Scientist: The target is the bacterial divalent-cation tolerance protein CutA: MSEHYVLFITTGSKEEADKISRGLVEDKLAFCVNAIPGIQSTYYWEGKIHVDEEFLLIVKTRKDRYDALETWVKINHSYEVPEIIALPIEQGLPAYLSGIDDWVTKKE

The starting nanobody, numbered sequentially, is: QVQLVESGGGLVQAGGSLRLSCAASGSISSSRYTGWYRQAPGKQRELVAAIASDGYIAYADSVKGRFTLSRDNAKNTVYLQMNSLKPEDTAVYYCNVRSYESYWGQGTQVTVSS

Predicted complex (target, then binder):
């Protein structure tokens, strides 16, 4: 069973993307966050199809940090229902995966 | 079904303190998170403090350093200690417990006068 997650989180601005990226790493909820500007999001919401430019955050962390990470994002995200989804990391470079473990593991 | 009862709200002068309590009718130790939202008139409801299943506690920037969240699993109760209160903290405060479903209290009014 995978112990590591990659998460996708979207935000509507560079300012918010920077805030979330920095906050997750500083609070040891994520090891690495990649921020991709200029994504086009097409979605259904409140009876309409919307098309917006957004930022995509690719977040690497451990499975056992997910609830804490989600809690932090809910507090700090401007969207009432932010996109937060996770996939298990099936394989990764061992040194990279150990880096995740070392940074995000909660101390006793 | 979990029922939540908030208490501890009231009127206080700026700089003062209040302690909110949220008593649950059932166990909250296995919830994904438990937290406090607030809603001022004409504003969106905002999450100001929450504790996750693993004990991690997060605070909104506007309350960090002034509010302290704690949990007593034996009493199925979550507390919010609010210090150095400001007029902008005036709101109805709601307790929220998220497991598979989301449960809400009825809210308790906090009013901070200048």
């Amino acid at each position: 069973m995978s112990e590591h997650y990659v998460l996708f989180i979207t935000t509507g601005s560079k300012e918010e993307a920077d805030k979330i990226s920095r906050g997750l790493v500083e609070d040891k909820l994520a090891f690495c966050v990649n921020a991709i500007p200029g994504i086009q999001s097409t979605y259904y919401w409140e009876g309409k199809i919307h098309v917006d430019e957004e930022f995509l955050l690719i977040v690497k962390t451990r499975k056992d940090r997910y609830d804490a990470l989600e809690t932090w994002v809910k507090i700090n995200h401007s969207y009432e229902v932010p996109e937060i989804i996770a996939l298990p990391i099936e394989q990764g470079l061992p040194a990279y995966l150990s880096g995740i473990d070392d940074w995000v593991t909660k101390k006793e | 079904q979990v029922q939540l009862v908030e208490s501890g709200g009231g009127l206080v002068q700026a700089g003062g303190s209040l302690r909110l309590s949220c008593a649950a009718s059932g166990s909250i130790s296995s919830s994904r998170y438990t937290g406090w939202y607030r809603q001022a008139p004409g504003k969106q409801r905002e999450l100001v403090a929450a504790i996750a299943s693993d004990g991690y506690i997060a605070y909104a920037d506007s309350v960090k350093g002034r509010f302290t969240l704690s949990r007593d699993n034996a009493k199925n109760t979550v507390y919010l200690q609010m210090n150095s209160l400001k007029p902008e903290d005036t709101a109805v405060y709601y307790c929220n417990v998220r497991s598979y479903e989301s449960y809400w209290g009825q809210g308790t009014q906090v009013t901070v006068s200048s």

Colleague: All structures and outcomes here are model predictions, untested by experiment.

Scientist: How does R32H with D54K rank against the starting design?

Colleague: Far below it in predicted binding. Binder R32 in CDR1 forms salt bridges with target D67 and E70, and D54 in CDR2 with target R65. Histidine is mostly neutral and lysine would repel arginine, which may explain why no reliable pose emerges.

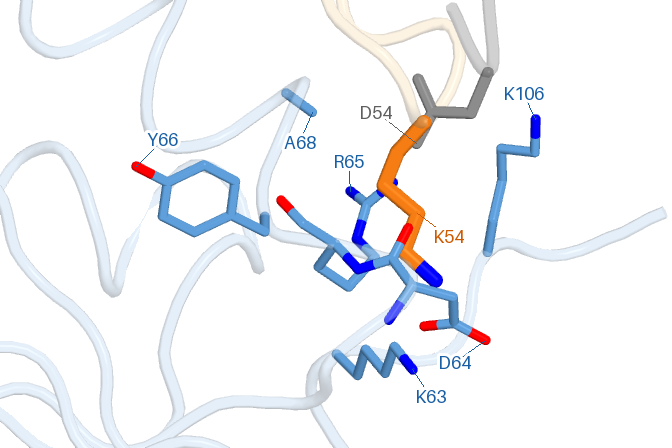
D54K overlaid on the earlier pose near target R65 and K106, with the old side chain gray, the new orange and target residues blue. Dashes in these pictures mark polar contacts in a single prediction; the text follows the consensus of the predictions, so the two can differ.

Scientist: Is R32K with Y56F a stronger or weaker binder?

Colleague: Stronger, as modelled, and it becomes the incumbent. Lysine keeps the salt bridge to target D67 but not E70. In CDR2, phenylalanine gives up a hydrogen bond to target D27 while still resting against L29, A68 and W72. That greasy patch may suit a plain ring, though either edit could be responsible.

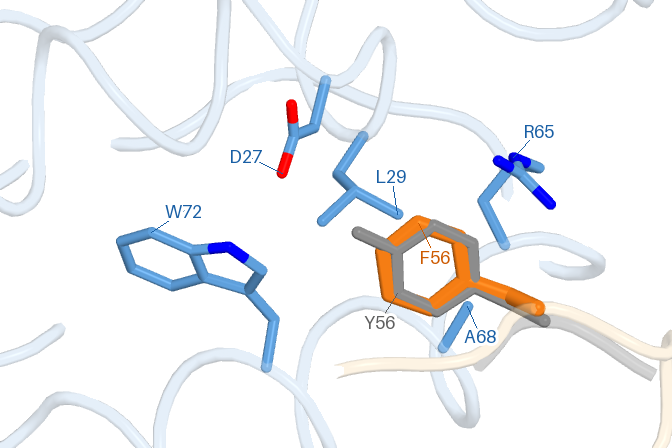
Y56F beside target D27, L29, A68 and W72.

Scientist: Which way does affinity move with A50S and D54Q?

Colleague: Sharply downward in the prediction, with no dependable pose. Glutamine lacks the charge that pairs with target R65, and serine puts a hydroxyl where CDR2's alanine grazes target T71 and I75. Either might hurt.

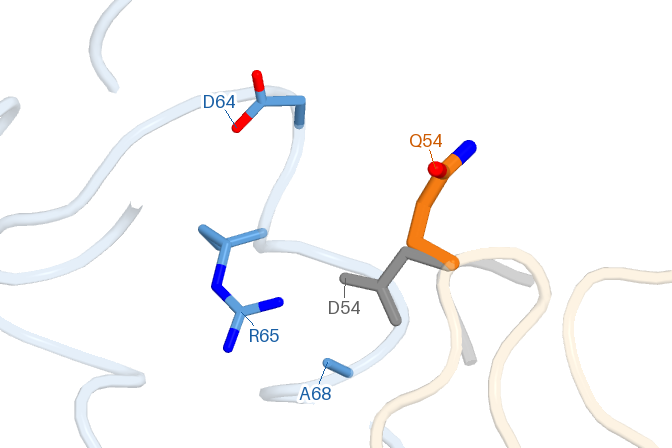
D54Q overlaid on the earlier pose near target D64, R65 and A68.

Scientist: Does A58P with Y59S gain or lose affinity?

Colleague: It loses predicted affinity. At CDR2's end, proline adds target T71 and I75 to alanine's W72 contact, and position 59 still only brushes I75. However, binder framework residue L47 loses contact with target K74. Proline may distort the strand.

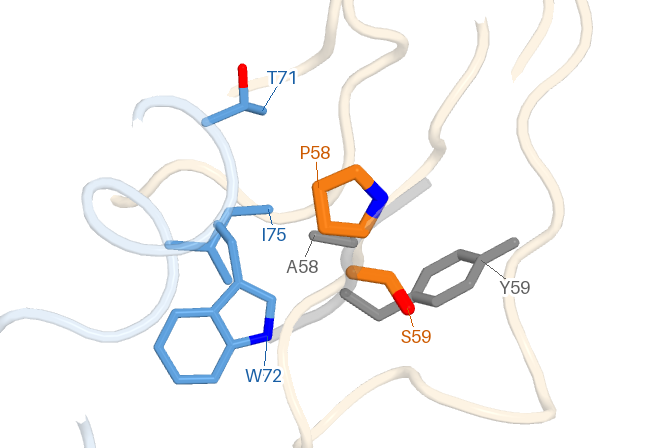
A58P and Y59S near target T71, W72 and I75.

Scientist: Is binding lost with K32E, Y33E, S53G and Y59F?

Colleague: No, it's predicted to be roughly preserved. The binder loses its salt bridge and hydrogen bond to target D67 from positions 32 and 53, while 59 still grazes I75. In possible compensation, binder E33 pairs with target K74, despite nearby E70, and binder R98 in CDR3 pairs with E70.

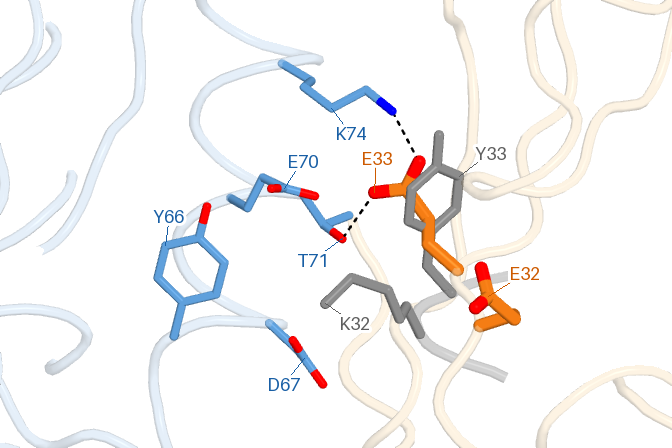
Y33E and K32E near target D67, E70, T71 and K74.

Scientist: How would you describe the impact of S31A with Y33S on binding?

Colleague: Positive, most likely, making this the computed incumbent. Position 31 has no lasting contact either way. Serine surrenders tyrosine's hydrogen bond and packing with target K74, and just skims T71. Binder R98 again bridges to target E70, though close to the positive K74. Removing the ring may give that arginine room.

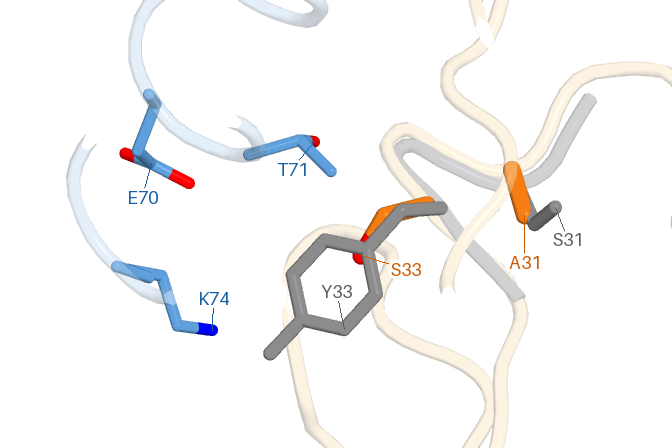
Y33S and S31A near target E70, T71 and K74.

Scientist: Where does A50L with S53T rank against the incumbent?

Colleague: Far below it in predicted binding. Leucine presses against target T71 and I75, which alanine only grazes, and threonine keeps serine's hydrogen bond to D67. The added contact doesn't explain the drop, though crowding might.

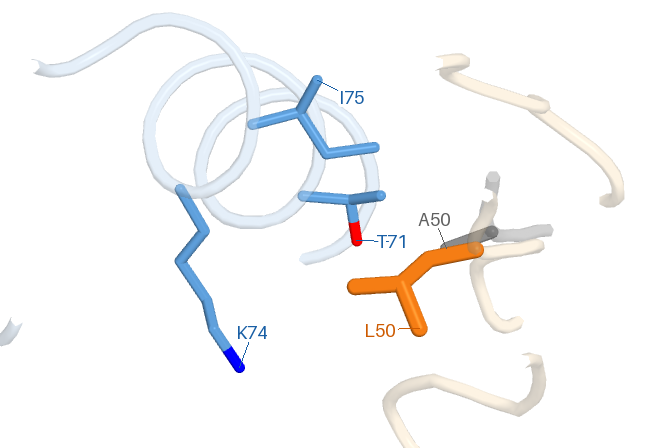
A50L beside target T71, K74 and I75.

Scientist: Is S99T with E101R stronger or weaker?

Colleague: Weaker, by prediction. Neither CDR3 position holds a steady target contact before or after, so contacts offer no explanation.

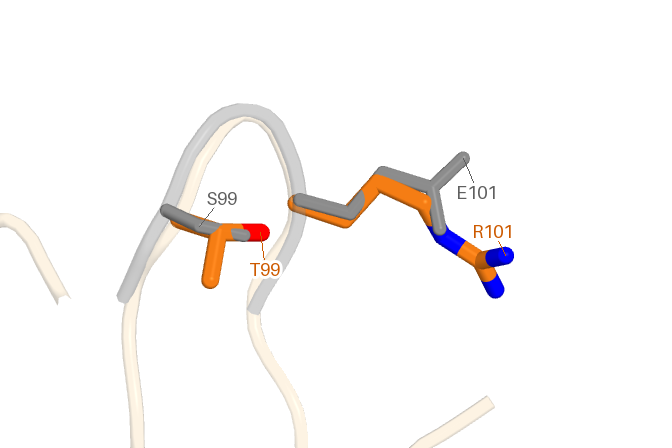
S99T and E101R, with no target residue close enough to draw.

Scientist: Where does affinity go with T34V and E101R?

Colleague: Downward, as computed. Binder position 34 in CDR1 makes no lasting contact either way, and nor does 101. The charge reversal is shared with the previous design, making it a suspect.

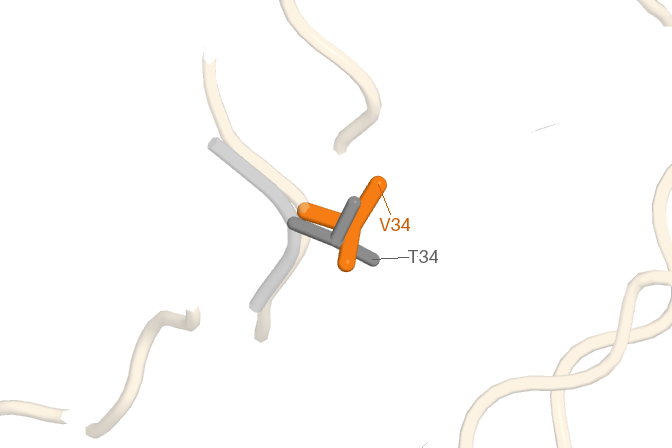
T34V, with no target residue close enough to draw.

Scientist: Does T34V with Y100D gain or lose affinity?

Colleague: Neither; predicted affinity is about unchanged. Both positions stay out of steady contact, although binder K32 loses its salt bridge to target D67. Valine seems tolerable, adding suspicion to E101R.

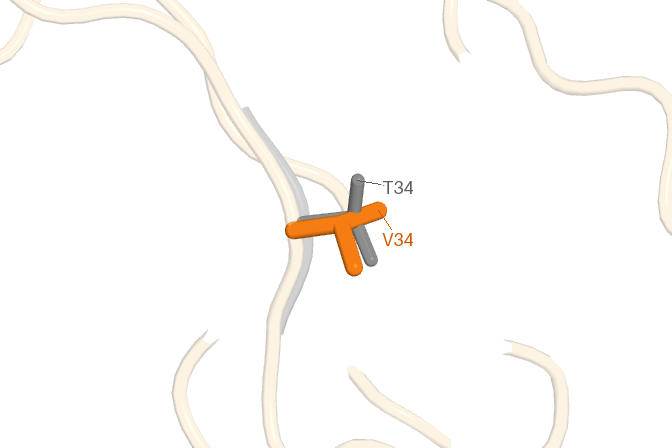
T34V, with no target residue in drawing range.

Scientist: Is binding lost with F56Y and E101R?

Colleague: Yes, modelled binding declines. Tyrosine restores the hydrogen bond to target D27 and keeps the hydrophobic contacts, while binder R101 engages nothing. With E101R present, the hydroxyl's own effect is unclear.

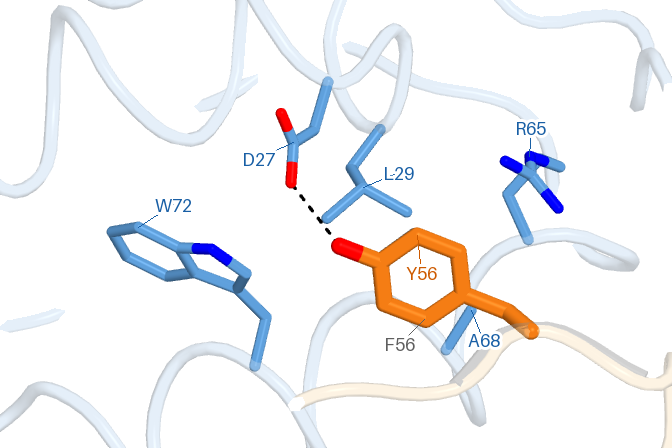
F56Y beside target D27, L29, A68 and W72.

Scientist: What is the impact of G55D with S102D?

Colleague: Most likely negligible for predicted binding, so the incumbent stays. Neither binder position, in CDR2 and CDR3 respectively, steadily touches the target before or after.

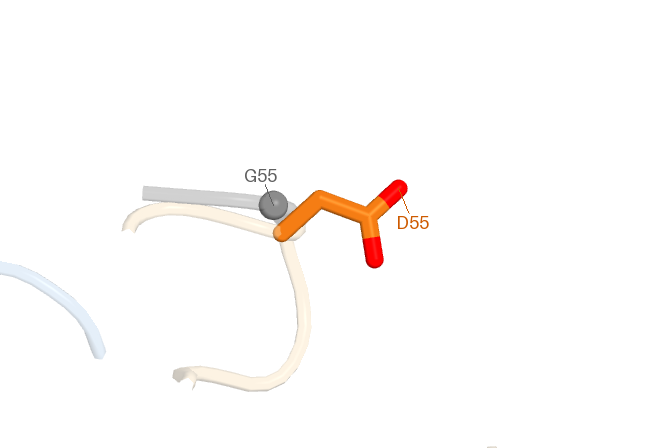
G55D, with no target residue close enough to draw.

Scientist: How does a design with K32Y, A52S, F56I and S99G rank?

Colleague: Far below the incumbent in predicted binding, without a trustworthy pose. It removes the charge facing target D67, makes the CDR2 alanine against D67 and A68 polar, and takes the ring from L29 and W72. Position 99 has no steady contact to lose. No single edit can be blamed.

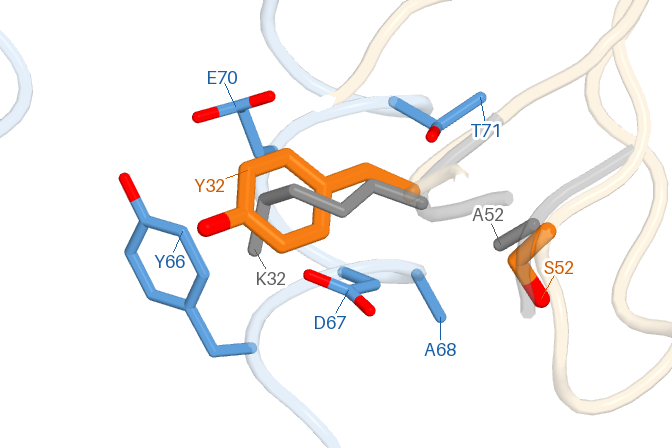
K32Y and A52S overlaid on the earlier pose near target D67, A68 and E70.

Scientist: Do A50V, A52Y, F56W and Y59R make a stronger or weaker binder?

Colleague: A much weaker one is predicted, with no convincing pose. Three side chains grow where CDR2 already meets the target, and position 59 gains a charge beside target I75. Tyrosine replacing the alanine against target D67 and A68 looks especially hard to accommodate.

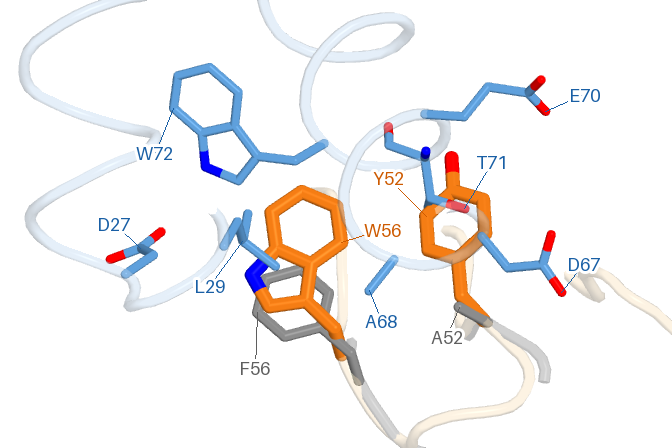
F56W and A52Y overlaid on the earlier pose near target L29, D67, A68 and W72.

Scientist: Which way does affinity move with A50Y, A52Y, D54Y and F56V?

Colleague: Steeply downward in the model, and the pose is uncertain. Two small alanines become bulky rings, the charge pairing with target R65 disappears, and valine offers L29 and W72 less surface. Any of these could contribute.

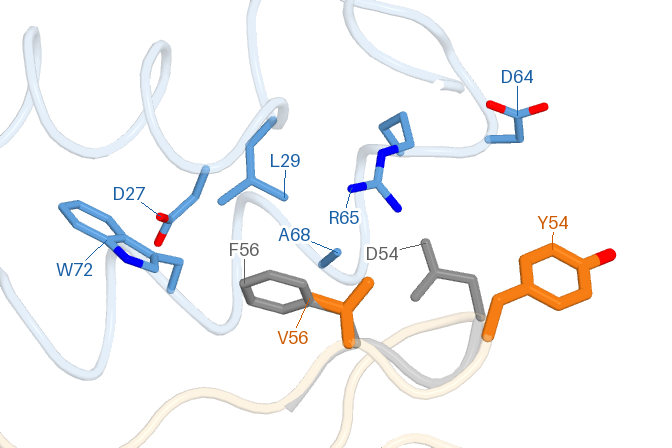
D54Y and F56V overlaid on the earlier pose near target L29, R65 and W72.

Scientist: Does F56W with R98T gain or lose affinity?

Colleague: It loses a great deal of predicted affinity. Tryptophan keeps phenylalanine's contacts and adds target D27. Threonine forfeits arginine's salt bridge to target E70, although binder K32 picks one up. The lost arginine or the oversized ring could be responsible.

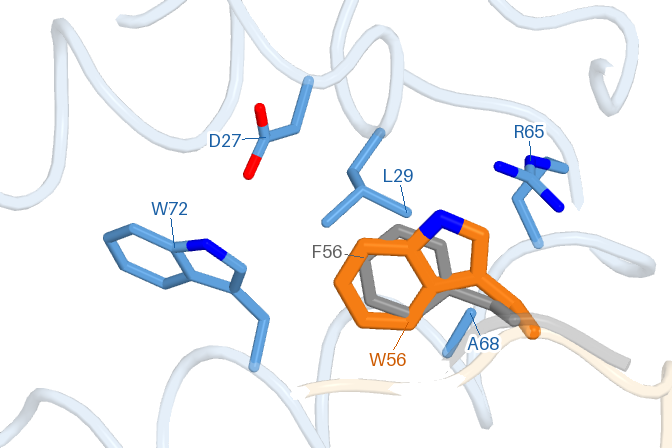
F56W beside target D27, L29, A68 and W72.

Scientist: Is binding lost with K32L and F56Y?

Colleague: Yes, computed binding falls. Leucine lies against target D67 and E70 but cannot form lysine's salt bridge, and binder S53 stops packing against D67. Tyrosine regains the hydrogen bond to target D27, again without an overall benefit.

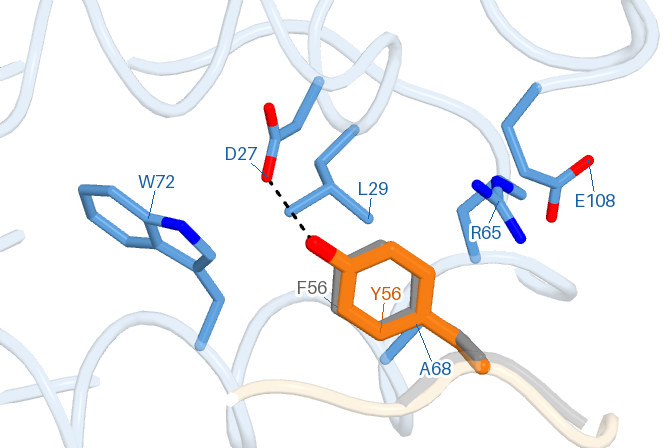
F56Y near target D27, L29, R65 and W72.

Scientist: How do S99T, Y100D, E101R and S102D together affect binding?

Colleague: Positively, according to the prediction, giving a new incumbent. These CDR3 positions start without steady contacts, and only D102 comes to brush target K74. Elsewhere, binder Q44 gains a hydrogen bond to target S78's backbone, and binder A58 meets I75. The aspartates might reshape the loop or offset the arginine's charge, but E101R evidently depends on its context.

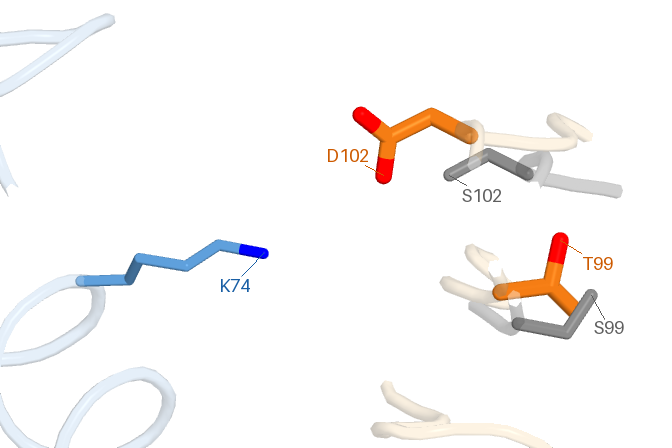
S102D and S99T, with target K74.

Scientist: Which design is best overall?

Colleague: That one, predicted to bind far better than the start, with a confidently modelled interface. It carries S31A, R32K, Y33S, Y56F, S99T, Y100D, E101R and S102D.

Its sequence is: QVQLVESGGGLVQAGGSLRLSCAASGSISSAKSTGWYRQAPGKQRELVAAIASDGFIAYADSVKGRFTLSRDNAKNTVYLQMNSLKPEDTAVYYCNVRTDRDYWGQGTQVTVSS

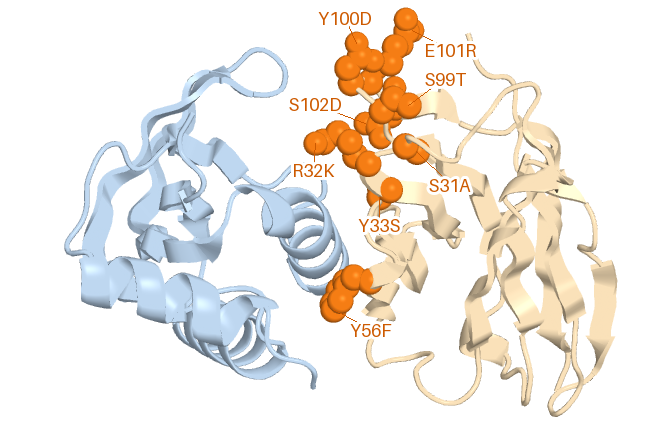
The final complex, with the target pale blue, the binder pale orange and side chains that differ from the start as orange spheres.

Scientist: What does this target want from a binder?

Colleague: The predictions favor complementary charges along its helical face: binder D54 against target R65, K32 against D67, and R98 against E70, with a small residue at binder position 33. The charge at 32 appears dispensable when other pairs form.

They also favor phenylalanine at binder position 56 against target L29, A68 and W72, small alanines at 50, 52 and 58, and S53 hydrogen bonding to target D67. The final model's framework contributes too: binder Y37 meets target K74, L47 meets K74 and I75, and Q44 and R45 reach the loop holding S78 and E80. In CDR3, the T99, D100, R101 and D102 combination is favored as a set.

Avoid replacing binder A50, A52 or D54, since every design that does so ranks far lower, and be wary of proline at 58, losing R98, or E101R without the neighboring aspartates. These edits all come in groups, so their individual roles remain inferences.